Engineer: The target is a bacterial DUF2116 family Zn-ribbon domain-containing protein: MKGCLECGRELLGRCDKKYCSDGCRNSYNNRVHREEMEESRLINRILNNNRKILKGLIIAGRRSSTLLELSEKGFNFRYSTSFEMKKNRKVVIYCYNYSYIIGSKGIVYVAQKII

The starting nanobody, numbered sequentially like the target, is: QVQLQESGGGLVQAGGSLRLSCAASGRTSIIFAVGWFRQAPGTEREFVAAIEWESGSTYYADSVKGRFTISIDKAKNTVYLQMNSLKPEDTAVYYCAAAVLTRYGEEYPYWGQGTQVTVSS

Analyst: Every structure and binding outcome we discuss is a computational prediction rather than a measurement.

Engineer: What does F32Y do in CDR1, where binder Phe32 rests against target Ile59?

Analyst: Predicted affinity is essentially unchanged, so the parent, our best design so far, stays. Tyrosine keeps the same contact, and its hydroxyl seems to add little here.

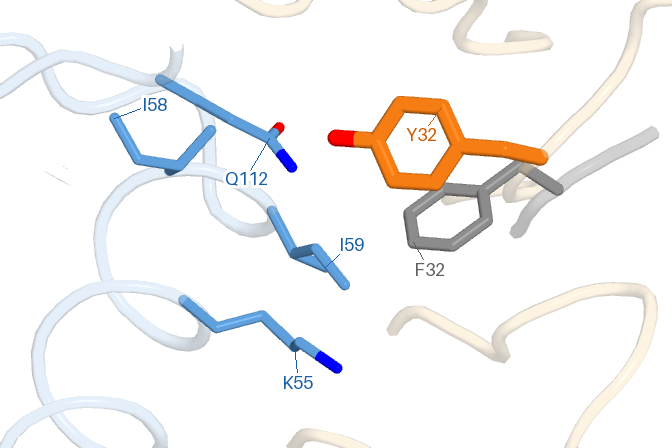
F32Y is shown with the old side chain in gray, the new one in orange, and target Lys55, Ile58, Ile59 and Gln112 in blue. Throughout, dashed lines are the polar contacts of just the one model drawn; the text follows the consensus of the predictions, so the two can differ.

Engineer: And T28I? Binder Thr28, also in CDR1, has no consistent target contact.

Analyst: It is computed to be neutral and is not kept. Isoleucine doesn't engage the target either.

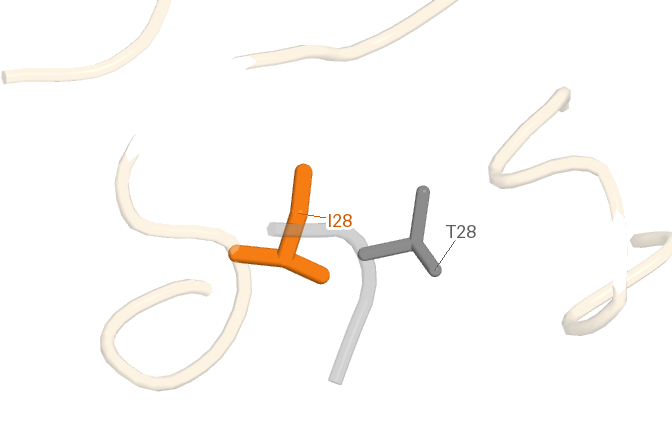
T28I is shown with no target residue close enough to draw.

Engineer: Binder Ala99 in CDR3 also lacks a steady partner. What about A99M?

Analyst: That brings a large predicted gain and becomes the parent. Methionine reaches target Ile58 and Ile59, on a helix. Its long, flexible side chain probably buries nonpolar surface that alanine is too short to cover.

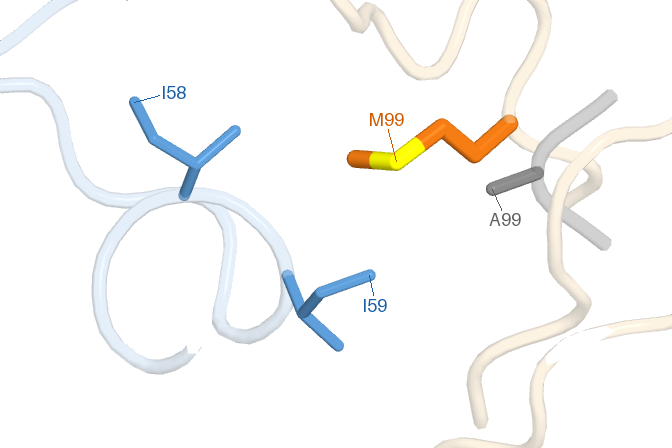
A99M is shown with target Ile58 and Ile59.

Engineer: How does A50M fare in CDR2, where binder Ala50 just grazes target Ile59?

Analyst: It is predicted to destabilize the complex severely and is dropped. No reliable binding pose emerges, so there are no contacts to interpret. Methionine may simply be too large for this spot.

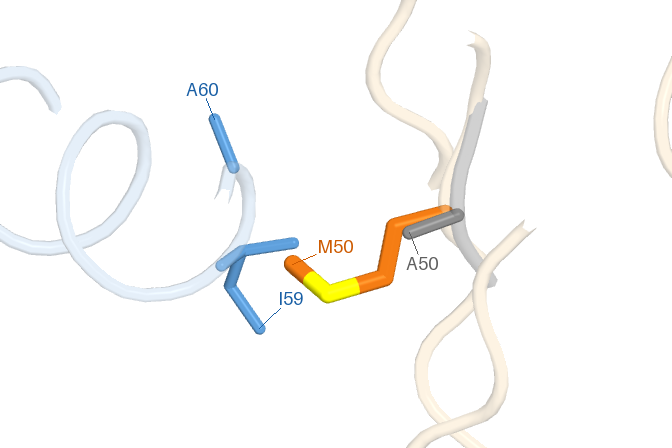
A50M is laid onto the parent's pose beside target Ile59 and Ala60.

Engineer: What about Y59F/E107L/Y108D? Binder Tyr59 lies against target Gly56 and Ile59, and binder Glu107 brushes target Arg63. Binder Tyr108 covers target Gly61 and hydrogen-bonds to the backbone of target Ile59.

Analyst: The predicted loss is large, and the parent stays. The design has no dependable pose. Aspartate probably cannot match the reach or packing of binder Tyr108, but any of the three substitutions could contribute.

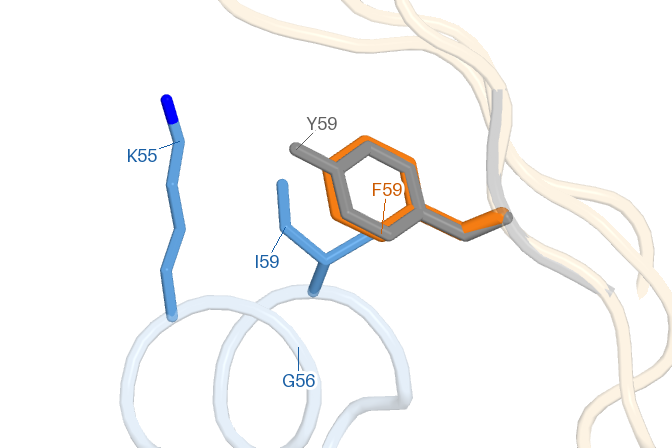
Y59F is laid onto the parent's pose beside target Lys55, Gly56 and Ile59.

Engineer: And L101Y/T102L/R103K in CDR3? Binder Leu101 skims target Gln112 and Ile114, binder Arg103 skims that same isoleucine, and binder Thr102 has no regular partner.

Analyst: Predicted affinity decreases, so these are discarded. None of the new residues holds a contact. Binder Phe37 also loses target Ala60, and binder Glu106 stops packing against target Ile58 and Gln112. Together, the substitutions may change how the loop sits.

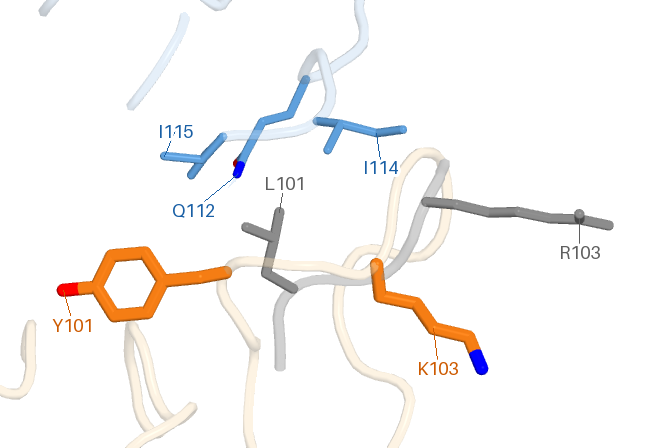
R103K and L101Y are shown with target Gln112, Ile114 and Ile115.

Engineer: Binder Glu52 in CDR2 forms a salt bridge with target Lys55. What happens with E52D?

Analyst: It is computed to be unfavorable and is not kept. The bridge survives, but binder Glu106 and Tyr108 lose their packing against target Ile58 and Gly61, respectively. New contacts join binder Ala33 to target Ile59 and binder Glu106 to target Tyr98. Perhaps the shorter acid holds the lysine only by making the interface adjust.

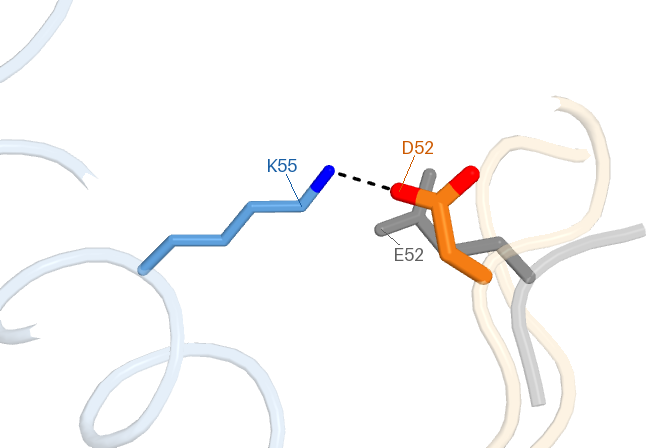
E52D is shown with target Lys55.

Engineer: What about E106L in CDR3? Binder Glu106 lies against target Ile58 and Gln112, hydrogen-bonding to the latter through both backbone and side chain.

Analyst: The modelled interface improves, making this the parent. Leucine retains the backbone bond and packing with target Gln112 but gives up the other contacts, while binder Phe32 now meets target Lys55. A nonpolar side chain may be less costly to bury here than a charged one.

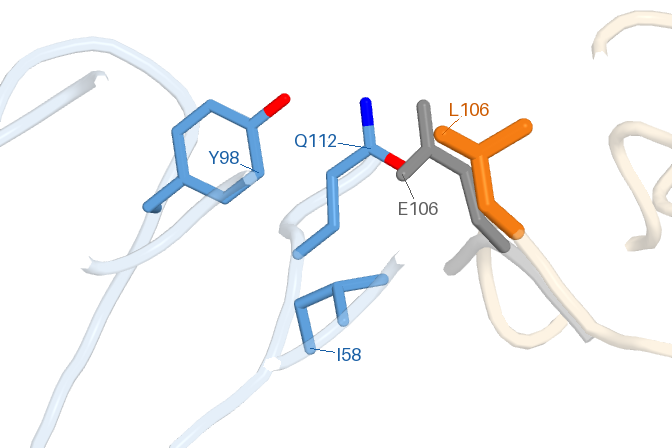
E106L is shown with target Ile58, Tyr98 and Gln112.

Engineer: Does P109S matter? Binder Pro109 in CDR3 makes no lasting target contact.

Analyst: Predicted affinity holds about level, and the parent stays. Serine finds no partner either, and binder Phe32 loses target Lys55 at no apparent cost.

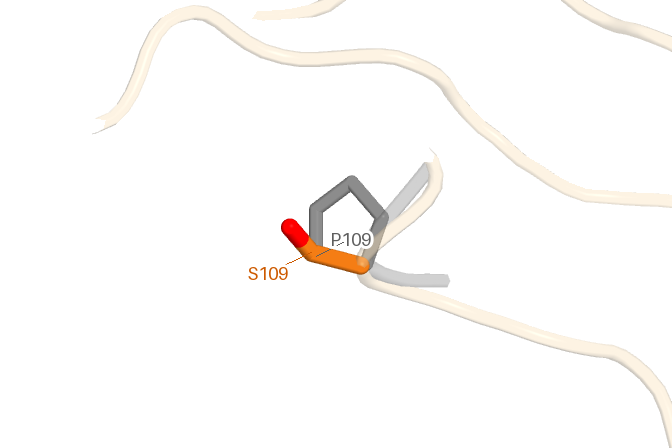
P109S is shown with no target residue near enough to draw.

Engineer: And A33V in CDR1, where binder Ala33 only just reaches target Ile59?

Analyst: There is no clear predicted gain or loss, so it isn't adopted. Valine settles against target Ile59, but binder Phe32 loses both that residue and target Lys55. The effects may cancel.

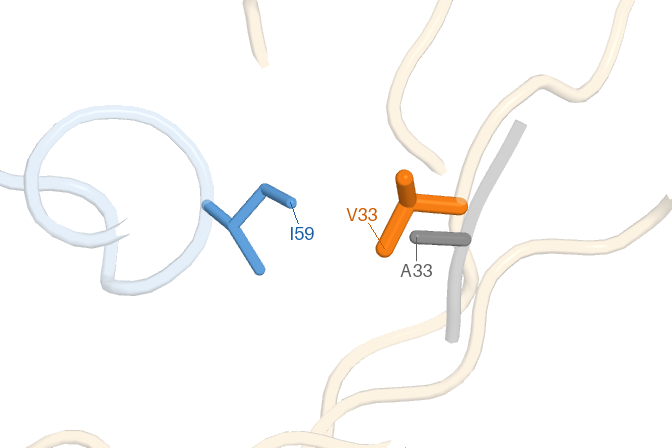
A33V is shown with target Ile59.

Engineer: What does I30S/F32Y/A33V do? Binder Ile30 has no steady partner, binder Phe32 contacts target Lys55 and Ile59, and binder Ala33 grazes that isoleucine.

Analyst: The combination is predicted to stabilize the complex and becomes the parent. Binder Tyr32 and Leu101 now meet target Ile115, binder Val33 and Phe47 press against target Ile59, and binder Tyr59 hydrogen-bonds to target Lys55. Some contacts go, including that of binder Met99 with target Ile59, and binder Ser30 makes none. F32Y and A33V are each neutral as single substitutions, so they may cooperate, though a contribution from I30S cannot be excluded.

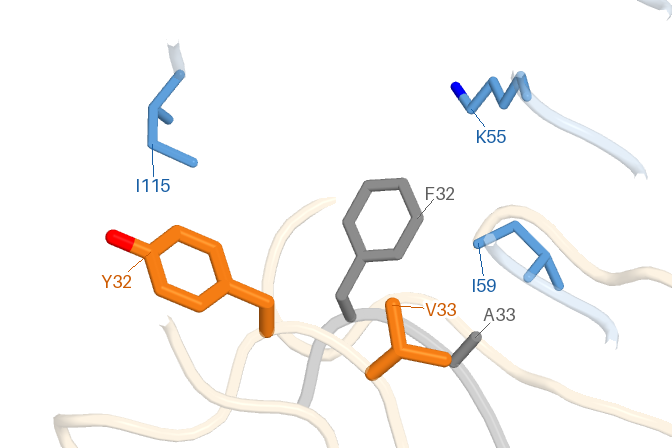
F32Y and A33V are shown with target Lys55, Ile59 and Ile115.

Engineer: With binder Tyr32 against target Ile115, what follows from Y32K?

Analyst: A predicted loss, so tyrosine stays. Lysine has no stable contact, binder Leu101 loses target Ile115, and binder Phe47 loses target Ile59. The bond between the backbones of binder Leu106 and target Gln112 also goes. A flexible, charged chain is probably a poor replacement for a ring beside isoleucine.

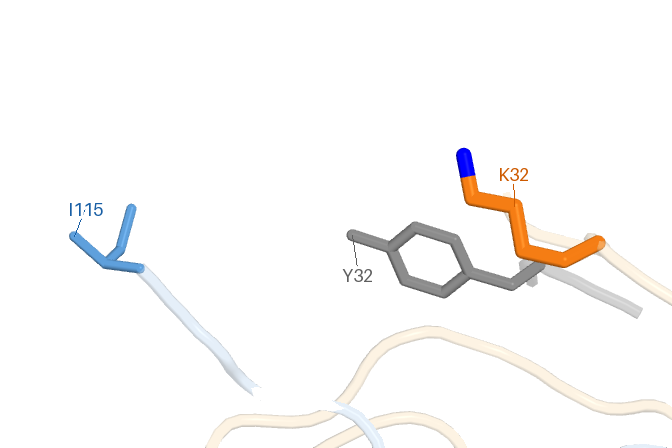
Y32K is shown with target Ile115.

Engineer: How about Y59I/L101I/Y104L? Binder Tyr59 contacts target Lys55 and Ile59, with a hydrogen bond to the lysine. Binder Leu101 rests on target Ile115, and binder Tyr104 brushes target Ala111 and Lys113.

Analyst: The modelled interface deteriorates sharply, and the parent stands. In a shifted pose, the binder's new Ile59 meets target Gly56 and Ile59 but cannot supply the hydrogen bond, while binder Ile101 and Leu104 lack partners. Binder Tyr32, Phe37 and Phe47 lose contacts too, and new ones elsewhere apparently don't compensate. No single substitution can be blamed.

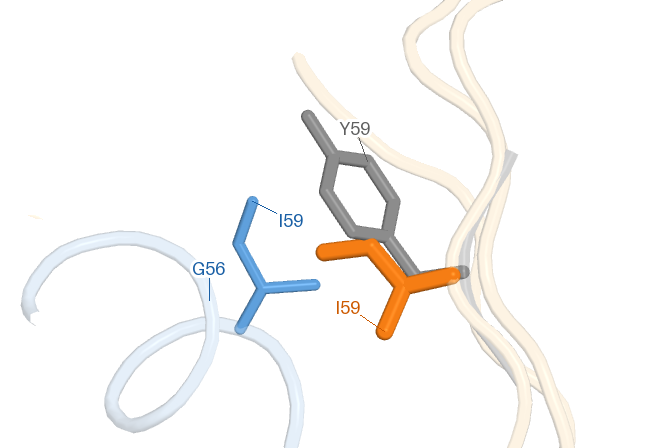
Y59I is shown with target Gly56 and Ile59, with the parent laid onto the new pose.

Engineer: What about the reversion M99A? Binder Met99 currently sits against target Ile58.

Analyst: Predicted affinity decreases, so methionine remains. Alanine loses that contact and the pose moves, separating binder Tyr32 and Leu101 from target Ile115. This suggests that methionine helps seat the whole interface.

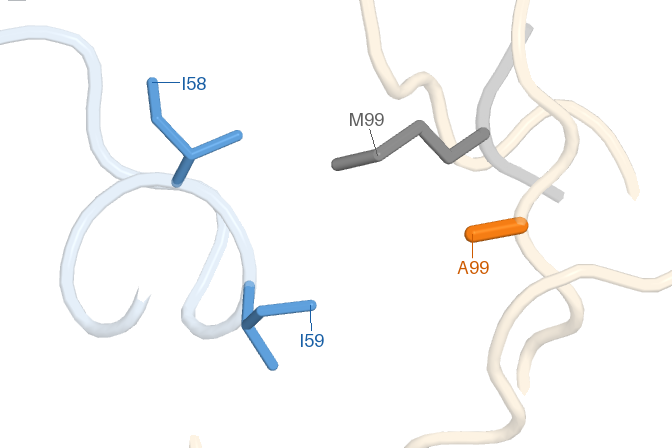
M99A is shown with target Ile58 and Ile59.

Engineer: And Y104R in CDR3, where binder Tyr104 lightly touches target Ala111 and Lys113?

Analyst: It is predicted to destabilize the complex and is dropped. The new arginine lies near target Arg63, and binder Tyr32, Leu101 and Leu106 all lose target Ile115. Repulsion between the positive charges is a plausible cause.

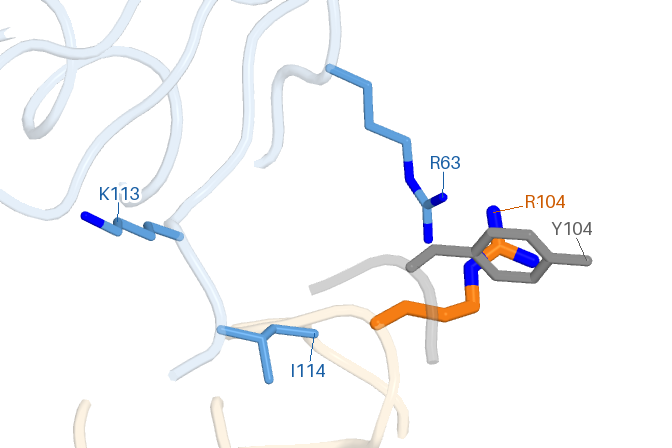
Y104R is shown with target Arg63, Lys113 and Ile114.

Engineer: What does Y32L do, replacing the binder ring that lies on target Ile115?

Analyst: It is computed to be unfavorable, leaving the parent in place. Leucine makes no steady contact, binder Leu101 and Phe47 lose target Ile115 and Ile59, respectively, and binder Tyr59 loses its hydrogen bond. As lysine also brings a predicted loss, the ring's size and shape probably matter beyond nonpolar character alone.

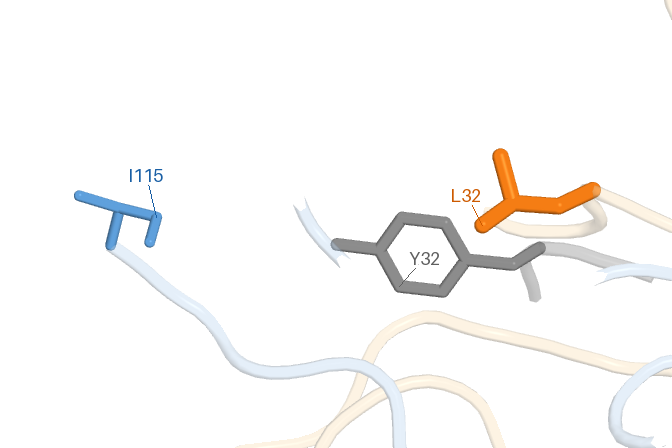
Y32L is shown with target Ile115.

Engineer: Which design is best overall?

Analyst: The one carrying I30S/F32Y/A33V/A99M/E106L, with a large predicted gain over the start and a confidently modelled interface: QVQLQESGGGLVQAGGSLRLSCAASGRTSSIYVVGWFRQAPGTEREFVAAIEWESGSTYYADSVKGRFTISIDKAKNTVYLQMNSLKPEDTAVYYCAAMVLTRYGLEYPYWGQGTQVTVSS

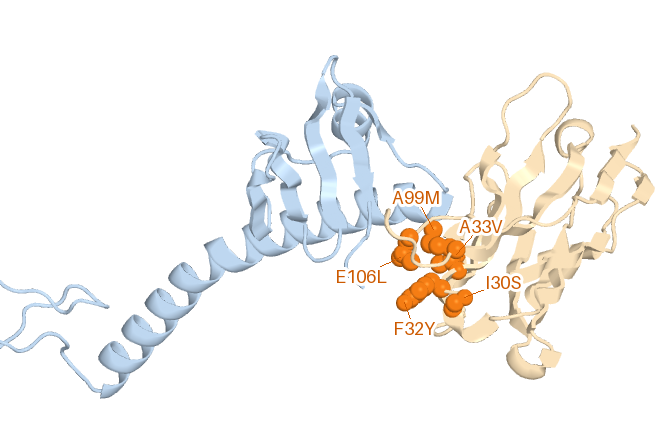
The whole final complex is shown with the target in pale blue, the binder in pale orange, and side chains that differ from the start as orange spheres.

Engineer: So what does this target want from a binder?

Analyst: The predictions favor nonpolar cover for the target helix at Ile58, Ile59 and Ala60. The binder supplies it with long Met99, compact Val33 and the framework rings Phe37 and Phe47. Beside that patch, binder Glu52 and Tyr59 hold target Lys55 through a salt bridge and a hydrogen bond, while binder Tyr108 bonds to the backbone of target Ile59.

At the target's C-terminal loop, they favor aromatic Tyr32 and nonpolar Leu101 and Leu106 on the binder, gathered around target Ile115, plus a backbone hydrogen bond to target Gln112.

On the binder, they argue against methionine's bulk at 50, a shorter acid at 52, alanine at 99, lysine or leucine at 32, and a positive charge at 104. The binder's Tyr59, Leu101 and Tyr108 also look worth keeping, although their replacements appear only alongside other substitutions.